Our target is an archaeal transcriptional regulator of the PadR-like family.

Here is its sequence: MCETGGHNCKNKLNYPERRWIQFLILRVVCQEPLHGYGIVKAIEELSEGRHIIKSGTMYTTLRRMEKEGLLESFWERSDTGPDKRMYKVTRDGRKHLKEWLEMLMERKRMMEKILLFYEQEFRGDNREDI

And here is the minibinder we started from: SLSRKAKIIILKRLFPDGPFDLEEYINEDDDDDGDDDDDIDEKIVDILKLAIKFLDYILKILQ

This is the structural model for those sequences.
């Protein structure tokens, strides 16, 4: 939700990527609480190195997700260095991820049905397959 | 036979909430946009197959 009233919601092409980053974060934190650097590494591993999120972007995104109620944070004490801010997924965050996954599965199912119908009705459903 | 540019544009339109890494995912190199031969049926099938394959990739990551 945009907080700025209407003049400053000029967006860039990066806006859709911010939504995907949020779902990646929910996915990895849903399994166990993680601190910011741990989330970056977990996403890098999950995507097999395809997504390396810069730490500044990660912290901005995590704060926004906390404001939106998708994550909550707590401090983990450290005897050897500064305390680490840990993030865990809230009930609303889990619901949000689940709803989005269900929407993607339904979209895939619908596209599969459209493809089969098109191949049967317009490609002659006779050619290059069996 | 969609070009790489066309594949990226189509995925951005179909998934405006953003796939993350369209360029790496669309690694097939088809620089043959010179053939303007009205094979609209092949393009529709290519679009649907591309979208389904991409959804499958996303679902594998997030599940």
């Amino acid at each position: 939700m945009c907080e700025t009233g209407g003049h400053n919601c000029k967006n860039k092409l990066n806006y859709p990527e911010r939504r995907w980053i949020q779902f990646l974060i929910l996915r990895v934190v849903c399994q166990e609480p993680l601190h910011g650097y741990g989330i970056v590494k977990a996403i890098e591993e999950l995507s097999e190195g395809r997504h390396i999120i810069k730490s500044g972007t990660m912290y901005t995104t995590l704060r926004r997700m906390e404001k939106e109620g998708l994550l909550e944070s707590f401090w983990e004490r450290s005897d050897t260095g500064p305390d680490k801010r840990m993030y865990k997924v809230t009930r609303d965050g889990r619901k949000h991820l689940k709803e989005w996954l269900e929407m993607l599965m339904e979209r895939k199912r619908m596209m599969e049905k459209i493809l089969l119908f098109y191949e049967q009705e317009f490609r002659g459903d006779n050619r290059e397959d069996i | 036979s969609l070009s790489r540019k066309a594949k990226i544009i189509i995925l951005k339109r179909l998934f405006p909430d953003g796939p993350f890494d369209l360029e790496e995912y669309i690694n097939e190199d088809d620089d043959d946009d010179g053939d303007d031969d009205d094979d609209i049926d092949e393009k529709i099938v290519d679009i649907l197959k591309l979208a389904i394959k991409f959804l499958d990739y996303i679902l594998k990551i997030l599940q």

Every structure and binding outcome that follows is a prediction, with no measurement behind it.

The first mutant was F15->L/P16->F/D41->E. In a binder loop, F15 grazed the target's R107 and M111, and P16 grazed the target's own P16. On the binder's third helix, D41 lay against target Y118 and hydrogen-bonded to it. The predicted grip on the target loosened. This mutant could not be placed reliably, so we had no new contacts to inspect and no single swap to blame. The starting design remained the current lead.

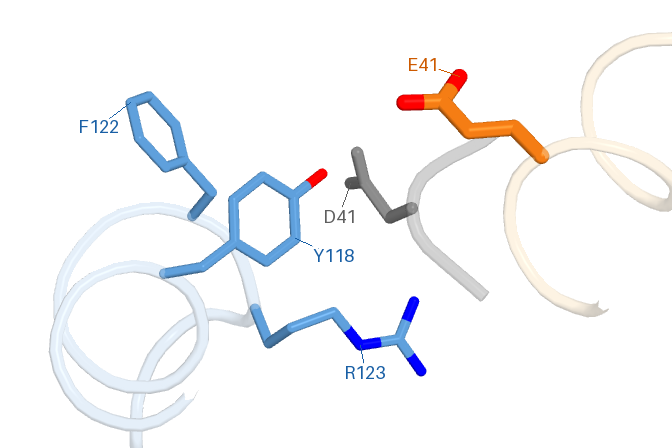
D41->E laid onto the earlier pose, with the old side chain in gray, the new one in orange, and target Y118, F122 and R123 in blue. These views use one predicted model apiece and draw its polar contacts as dashes; the discussion ignores those that don't recur across predictions.

Next came L14->S/I44->M/L59->M. L14, in the binder's first helix, made a backbone hydrogen bond to target R107. In its third helix, I44 rested on target Y118, and L59 on target L104 and M105. The consequence was weakened binding in the prediction, again without a trustworthy pose. Trading branched hydrophobic side chains for a serine and flexible methionines may have disturbed the interface or the binder's own fold.

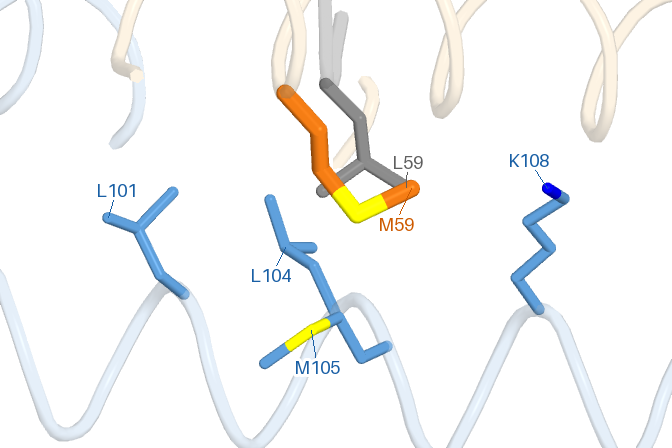
L59->M beside target L101, L104, M105 and K108.

I58->L changed a third-helix residue that leaned on the target's W20. Relative to the current lead, this gave a predicted binder of about equal strength, and it was not kept. The leucine touched target L104 instead. Binder L55 picked up target M111, while binder F20 let go of target W20 and H51, so gains and losses may have roughly cancelled.

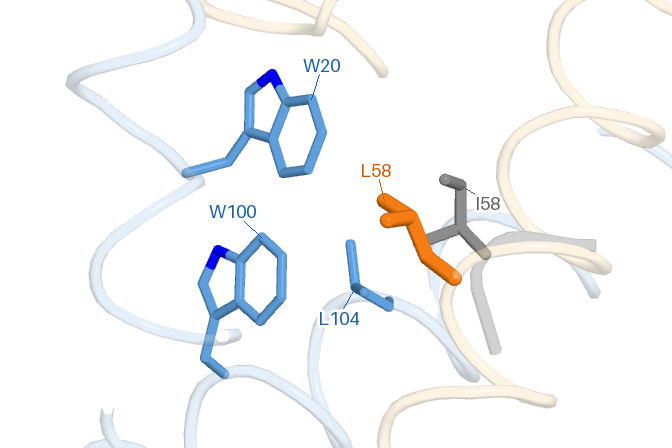
I58->L with target W20, W100 and L104.

Now to L62->F, at the end of that helix. The leucine sat among target L24, R27, W100 and L101, with its backbone hydrogen-bonded to R27. The design ended up binding better in the prediction and became the current lead. The phenylalanine kept all those contacts and also reached target W20, F23 and L97, while binder Q63 added a backbone hydrogen bond to target R27. The larger ring probably filled a greasy, aromatic pocket that leucine had left partly empty.

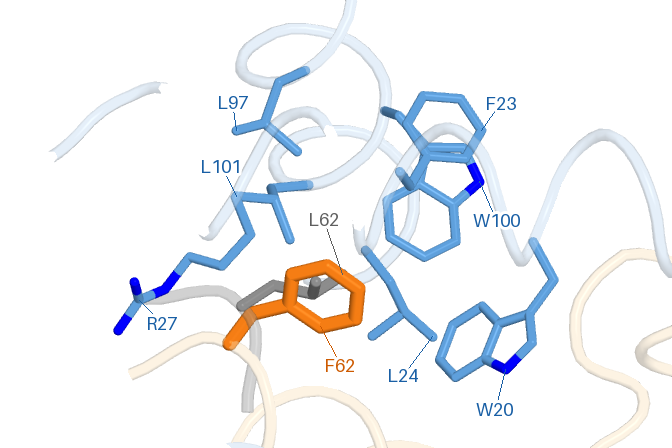
L62->F among target W20, F23, L24, R27, L97, W100 and L101.

D21->A removed a charge from the binder's second helix, where the aspartate had no lasting contact with the target. It made computed binding essentially no different and was not carried forward. The alanine only brushed target H51, which suggests that little depended on this side chain in this design.

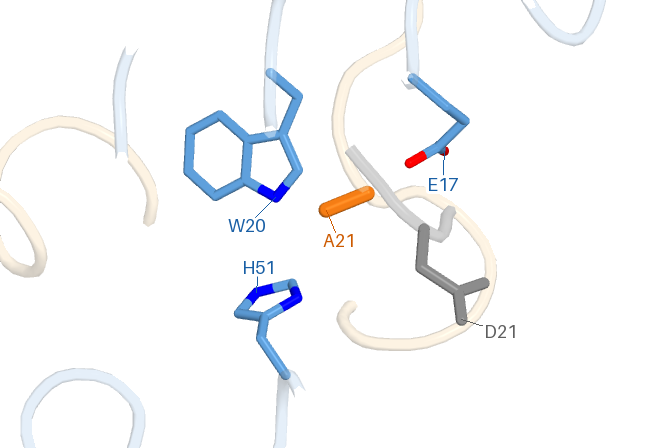
D21->A near target E17, W20 and H51, with the old binder laid onto the new pose.

With L59->W, we returned to the third-helix leucine lying against target L104 and M105. The mutant's modelled grip loosened. Tryptophan still touched M105 but lost L104, so a bigger side chain bought less contact. Presumably the broad, rigid ring could not settle where leucine had fitted.

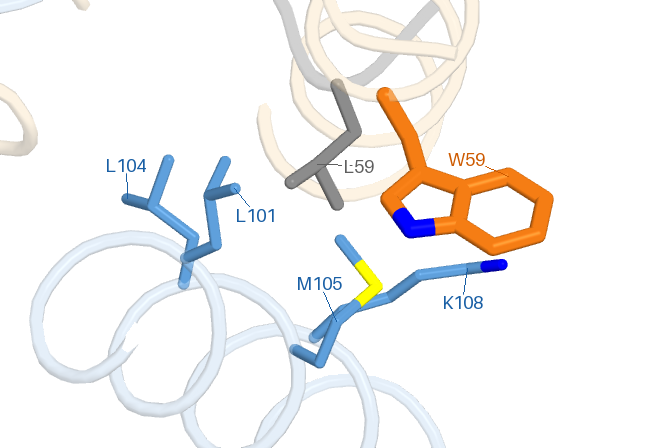
L59->W facing target L101, L104, M105 and K108.

Then came F20->S/A51->G/F62->L. In the current lead, second-helix F20 only skimmed target H51, third-helix A51 sat against target M111, and F62 occupied the aromatic pocket. The predicted consequence was weakened binding. The serine hydrogen-bonded to target E17, and binder F15 gained target R107. But the glycine hardly reached M111, and the leucine lost target F23, L24 and L97. Poorer packing and glycine's tendency to destabilize helices were both plausible causes.

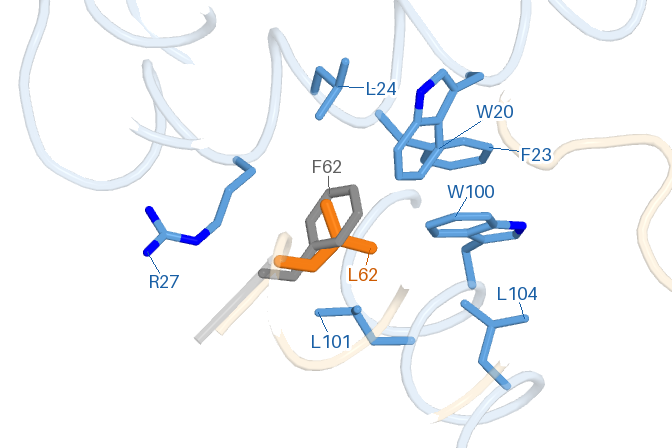
F62->L among target W20, F23, L24, R27, W100 and L101.

The next mutant was P19->E/E24->L/L48->A. The binder's loop residue P19 rested on target W20, second-helix E24 grazed target R50, and third-helix L48 nestled against target I114 and L115. The effect on the computed hold? It was looser. The new glutamate formed a salt bridge with target R107, the new leucine merely brushed target R50 and H51, and the alanine no longer reached I114. Binder L14 also lost its backbone hydrogen bond to R107, and binder K49 its salt bridge to target E119. The new charge pair apparently could not repay those losses.

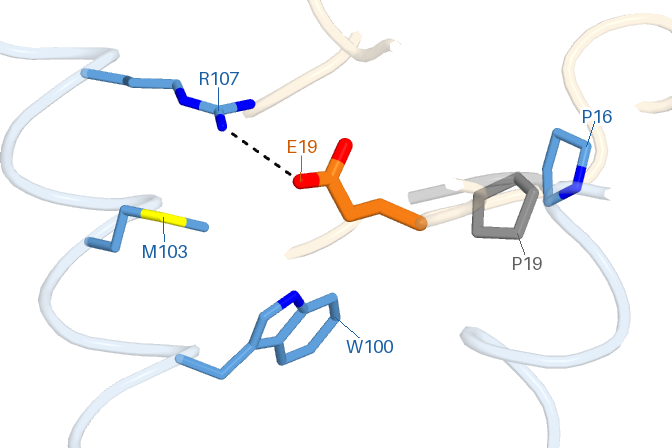
P19->E near target P16, W100, M103 and R107, with the old binder laid onto the new pose.

I52->T/L55->R/F62->N ran along the binder's third helix. I52 touched target K108, M111, E112 and L115, L55 touched target L104, R107 and K108, and F62 sat in its pocket. Relative to the current lead, this was predicted to be a far poorer binder, and no dependable pose emerged. Polar groups on this hydrophobic face would probably be costly to bury, and the arginine may also have been repelled by R107 and K108.

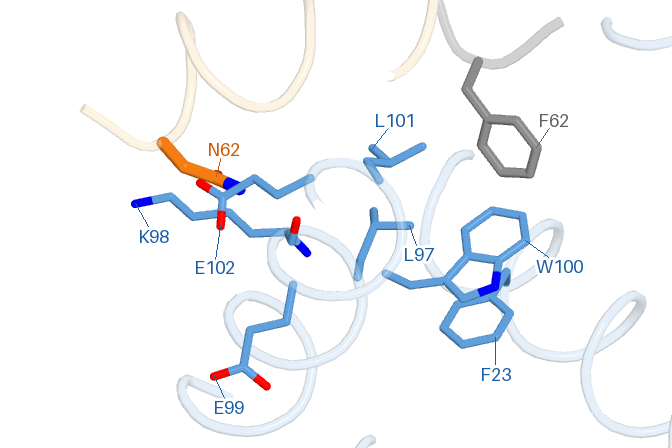
F62->N laid onto the earlier pose, near target F23, L97, W100 and L101.

I40->K changed a third-helix isoleucine that made no consistent contact with the target. The design ended up with better predicted binding and became the current lead, carrying F62 with it. The lysine found no steady partner either, although binder F15 now settled against target R107. The contacts at position 40 did not explain the gain, which may have been indirect.

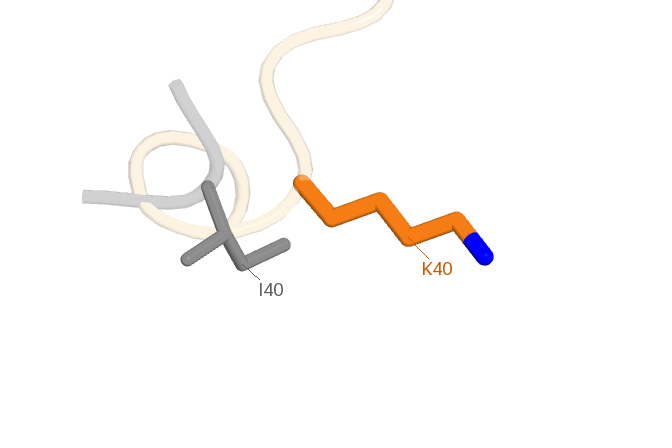
I40->K, with no target residue close enough to be drawn.

Next was G18->F/F20->S/D38->M. In the binder, loop residue G18 lightly touched target P16 and W20, F20 now lay against target E17 and W20, and D38, in another loop, had no stable target contact. These swaps made predicted binding stronger, and all three entered the current lead.

The new F18 pressed against target W20, W100 and L104, while S20 and M38 had no steady target partners. Binder P19 gained target P16, binder L22 gained target W20, and binder Y25 gained target R50, although binder D17 lost its contact and salt bridge with target R19. An added ring on that hydrophobic patch is an attractive explanation, but the swaps came together, so we cannot credit it alone.

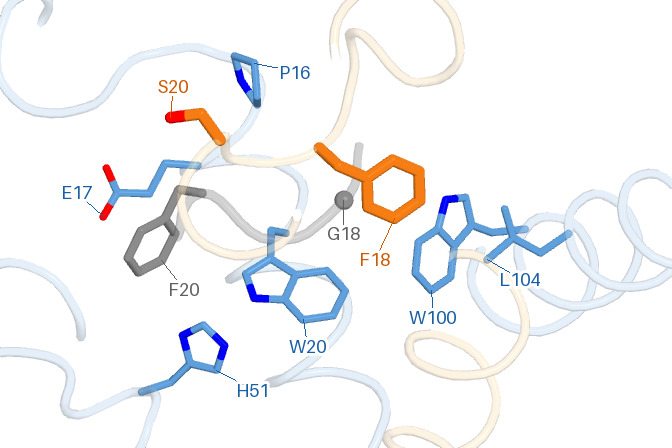
G18->F/F20->S with target P16, E17, W20, H51, W100 and L104.

I52->V/L55->F/I58->V took us back to the third helix. I52 met target K108, M111, E112 and L115, L55 met target L104, R107 and K108, and I58 met target W20. The predicted grip loosened sharply. F55 and V58 kept the old partners, but V52 lost K108 and L115. In the binder's loop, F15 came off target R107, and F18 off target W20 and W100. All three swaps stayed hydrophobic, so shape probably mattered here as well as greasiness.

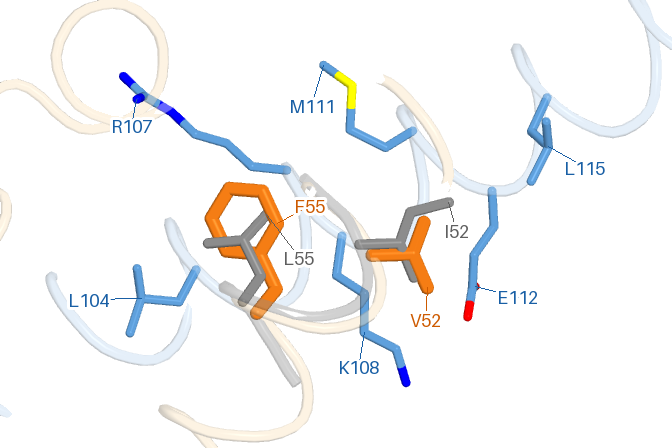
I52->V/L55->F against target L104, R107, K108, M111, E112 and L115.

Then F62->L came on its own, replacing the ring surrounded by target W20, F23, L24, R27, L97, W100 and L101. The computed consequence was greatly weakened binding. Leucine kept the backbone hydrogen bond to R27 but lost F23, L24 and L97. Farther away, binder P19 and L22 left target W20 and binder Y25 left target R50, while binder D21 gained hydrogen bonds to target W20 and H51. This isolated the ring's contribution, and suggested that filling the pocket also helped seat the loop and second helix.

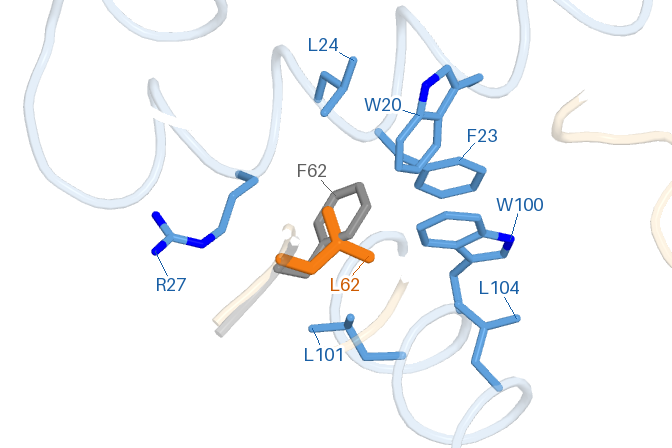
F62->L with target W20, F23, L24, R27, W100, L101 and L104.

D21->A returned, now in a lead containing F18 and S20, with the aspartate still lacking a steady target partner. And the modelled hold? This time it was looser. The alanine touched target W20, binder S20 hydrogen-bonded to target E17, and binder E24 and E28 engaged target R50, the latter through a salt bridge. Meanwhile, binder P19 and L22 lost W20, and binder Y25 lost R50. A swap tolerated earlier seemed now to shift the second helix into a less favorable arrangement.

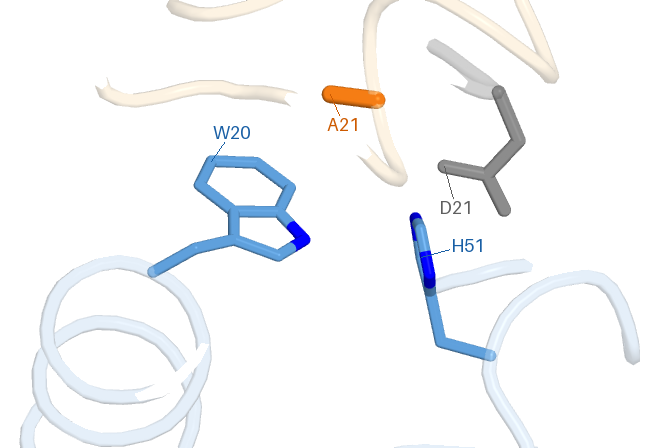
D21->A near target W20 and H51, with the old binder laid onto the new pose.

In F18->N/L22->A/F62->L, all three original binder residues touched target W20. F18 also met target W100 and L104, and F62 filled the pocket. Relative to the current lead, the prediction was a much poorer binder. The asparagine kept only W20, the alanine had no lasting contact, and the leucine again lost target F23, L24 and L97. Binder D17 regained its salt bridge to target R19, but that apparently did little to offset so much lost hydrophobic packing.

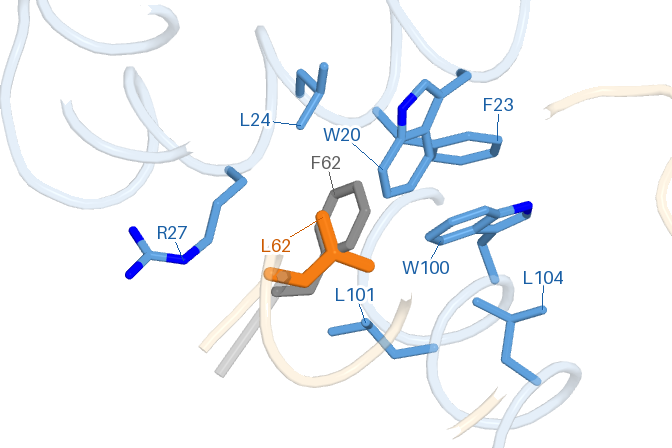
The F62->L swap of this mutant, beside target W20, F23, L24, R27, W100 and L101.

K53->D reversed a charge on the binder's third helix, at a lysine with no persistent target contact. The design ended up binding worse in the prediction. The aspartate had no such contact either, so the contacts left this unexplained. Aspartate's low preference for helices, or a longer-range charge effect, might have played a part.

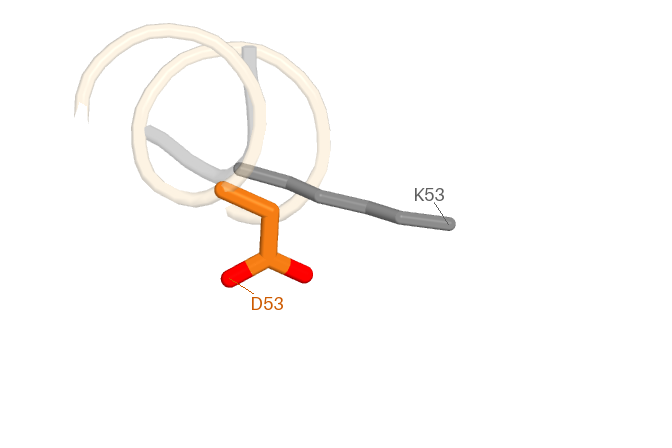
K53->D, with no target residue near enough to be drawn.

I58->L also came round again, with the binder's isoleucine still resting on target W20. It made predicted binding far weaker. The leucine kept W20, and binder D21 gained a hydrogen bond to target H51, but binder F18 lost target L104 and binder Y25 lost target R50. Remember that this swap was about neutral in the starting design. With F18 and F62 now sharing the surface around W20, there may have been less room for a differently branched side chain.

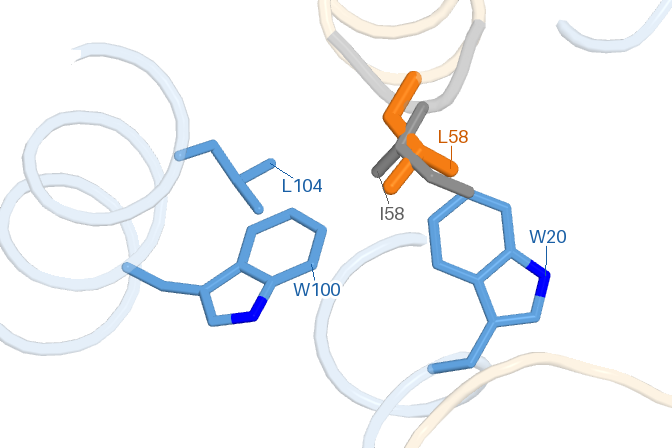
I58->L beside target W20, W100 and L104.

Next came V45->T/A51->G/F62->L, all on the third helix. V45 lay against target L115, Y118 and R123, A51 against target M111, and F62 in the pocket. The mutant's computed grip loosened. Threonine kept valine's partners and added a hydrogen bond to R123, while glycine scarcely touched M111. Leucine lost target L97 but this time held on to target F23 and L24. That fit, or the new hydrogen bond, might explain why the drop was smaller than with F62->L alone.

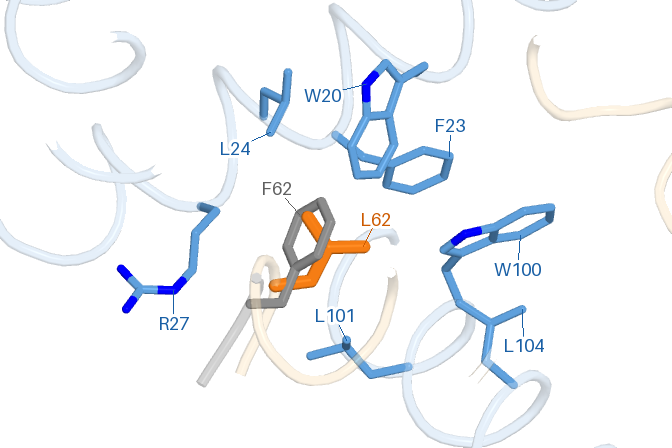
F62->L in this mutant, among target W20, F23, L24, R27, W100 and L101.

I61->L changed a third-helix residue that spanned target W20 and L46. The predicted consequence was weakened binding. Leucine retained W20 but lost L46. Once again, binder D21 engaged target W20 and H51, while binder P19 and L22 left W20 and binder Y25 left target R50. Isoleucine's shape probably suited the reach to L46 and helped keep the neighboring contacts in place.

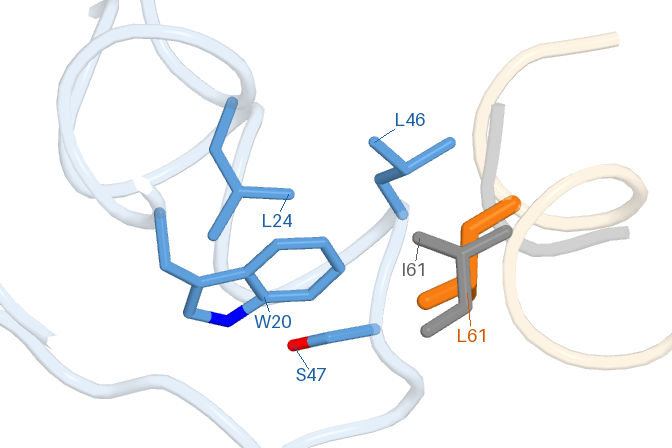
I61->L with target W20, L24, L46 and S47.

So the best design overall carried G18->F/F20->S/D38->M/I40->K/L62->F. It was predicted to bind far better than the starting design, with a confidently modelled interface.

Here is its sequence: SLSRKAKIIILKRLFPDFPSDLEEYINEDDDDDGDDDMDKDEKIVDILKLAIKFLDYILKIFQ

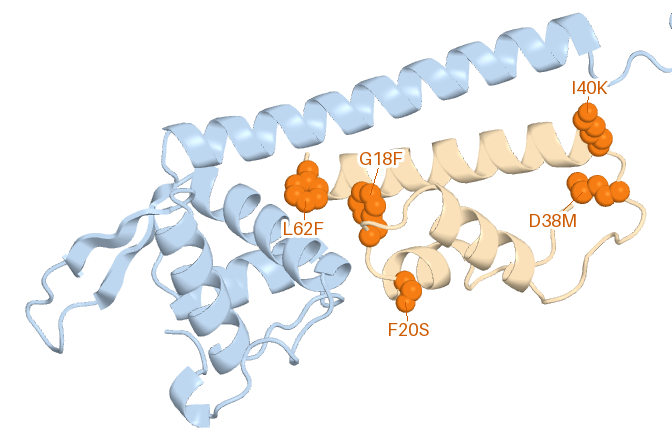
The whole final complex, with the target in pale blue, the binder in pale orange, and the side chains that differ from the start as orange spheres.

What, then, does this target want from a binder? Most clearly, the predictions favored phenylalanine at binder position 62, filling the pocket formed by target W20, F23, L24, R27, L97, W100 and L101. They also favored a close hydrophobic fit around target W20, supplied by the binder's isoleucines at 58 and 61 together with F18, P19 and L22, although those last three were only changed alongside other swaps.

Along the rest of the third helix, the favored design kept the aliphatic side chains V45, L48, A51, I52, L55 and L59 against the target's helical stretch from L104 to Y118, with binder I44 and D41 meeting Y118. Salt bridges from binder K49 to target E119 and from binder D56 to target K108 accompanied that strip, but neither binder residue was ever swapped. Away from the contacts, the predictions preferred lysine to isoleucine at binder position 40 and to aspartate at 53, and eventually aspartate to alanine at 21.

They argued against making the helix's hydrophobic face polar, trimming its side chains, or putting tryptophan at binder position 59. And once the surface around target W20 was closely packed, they favored keeping those exact shapes, down to isoleucine over leucine.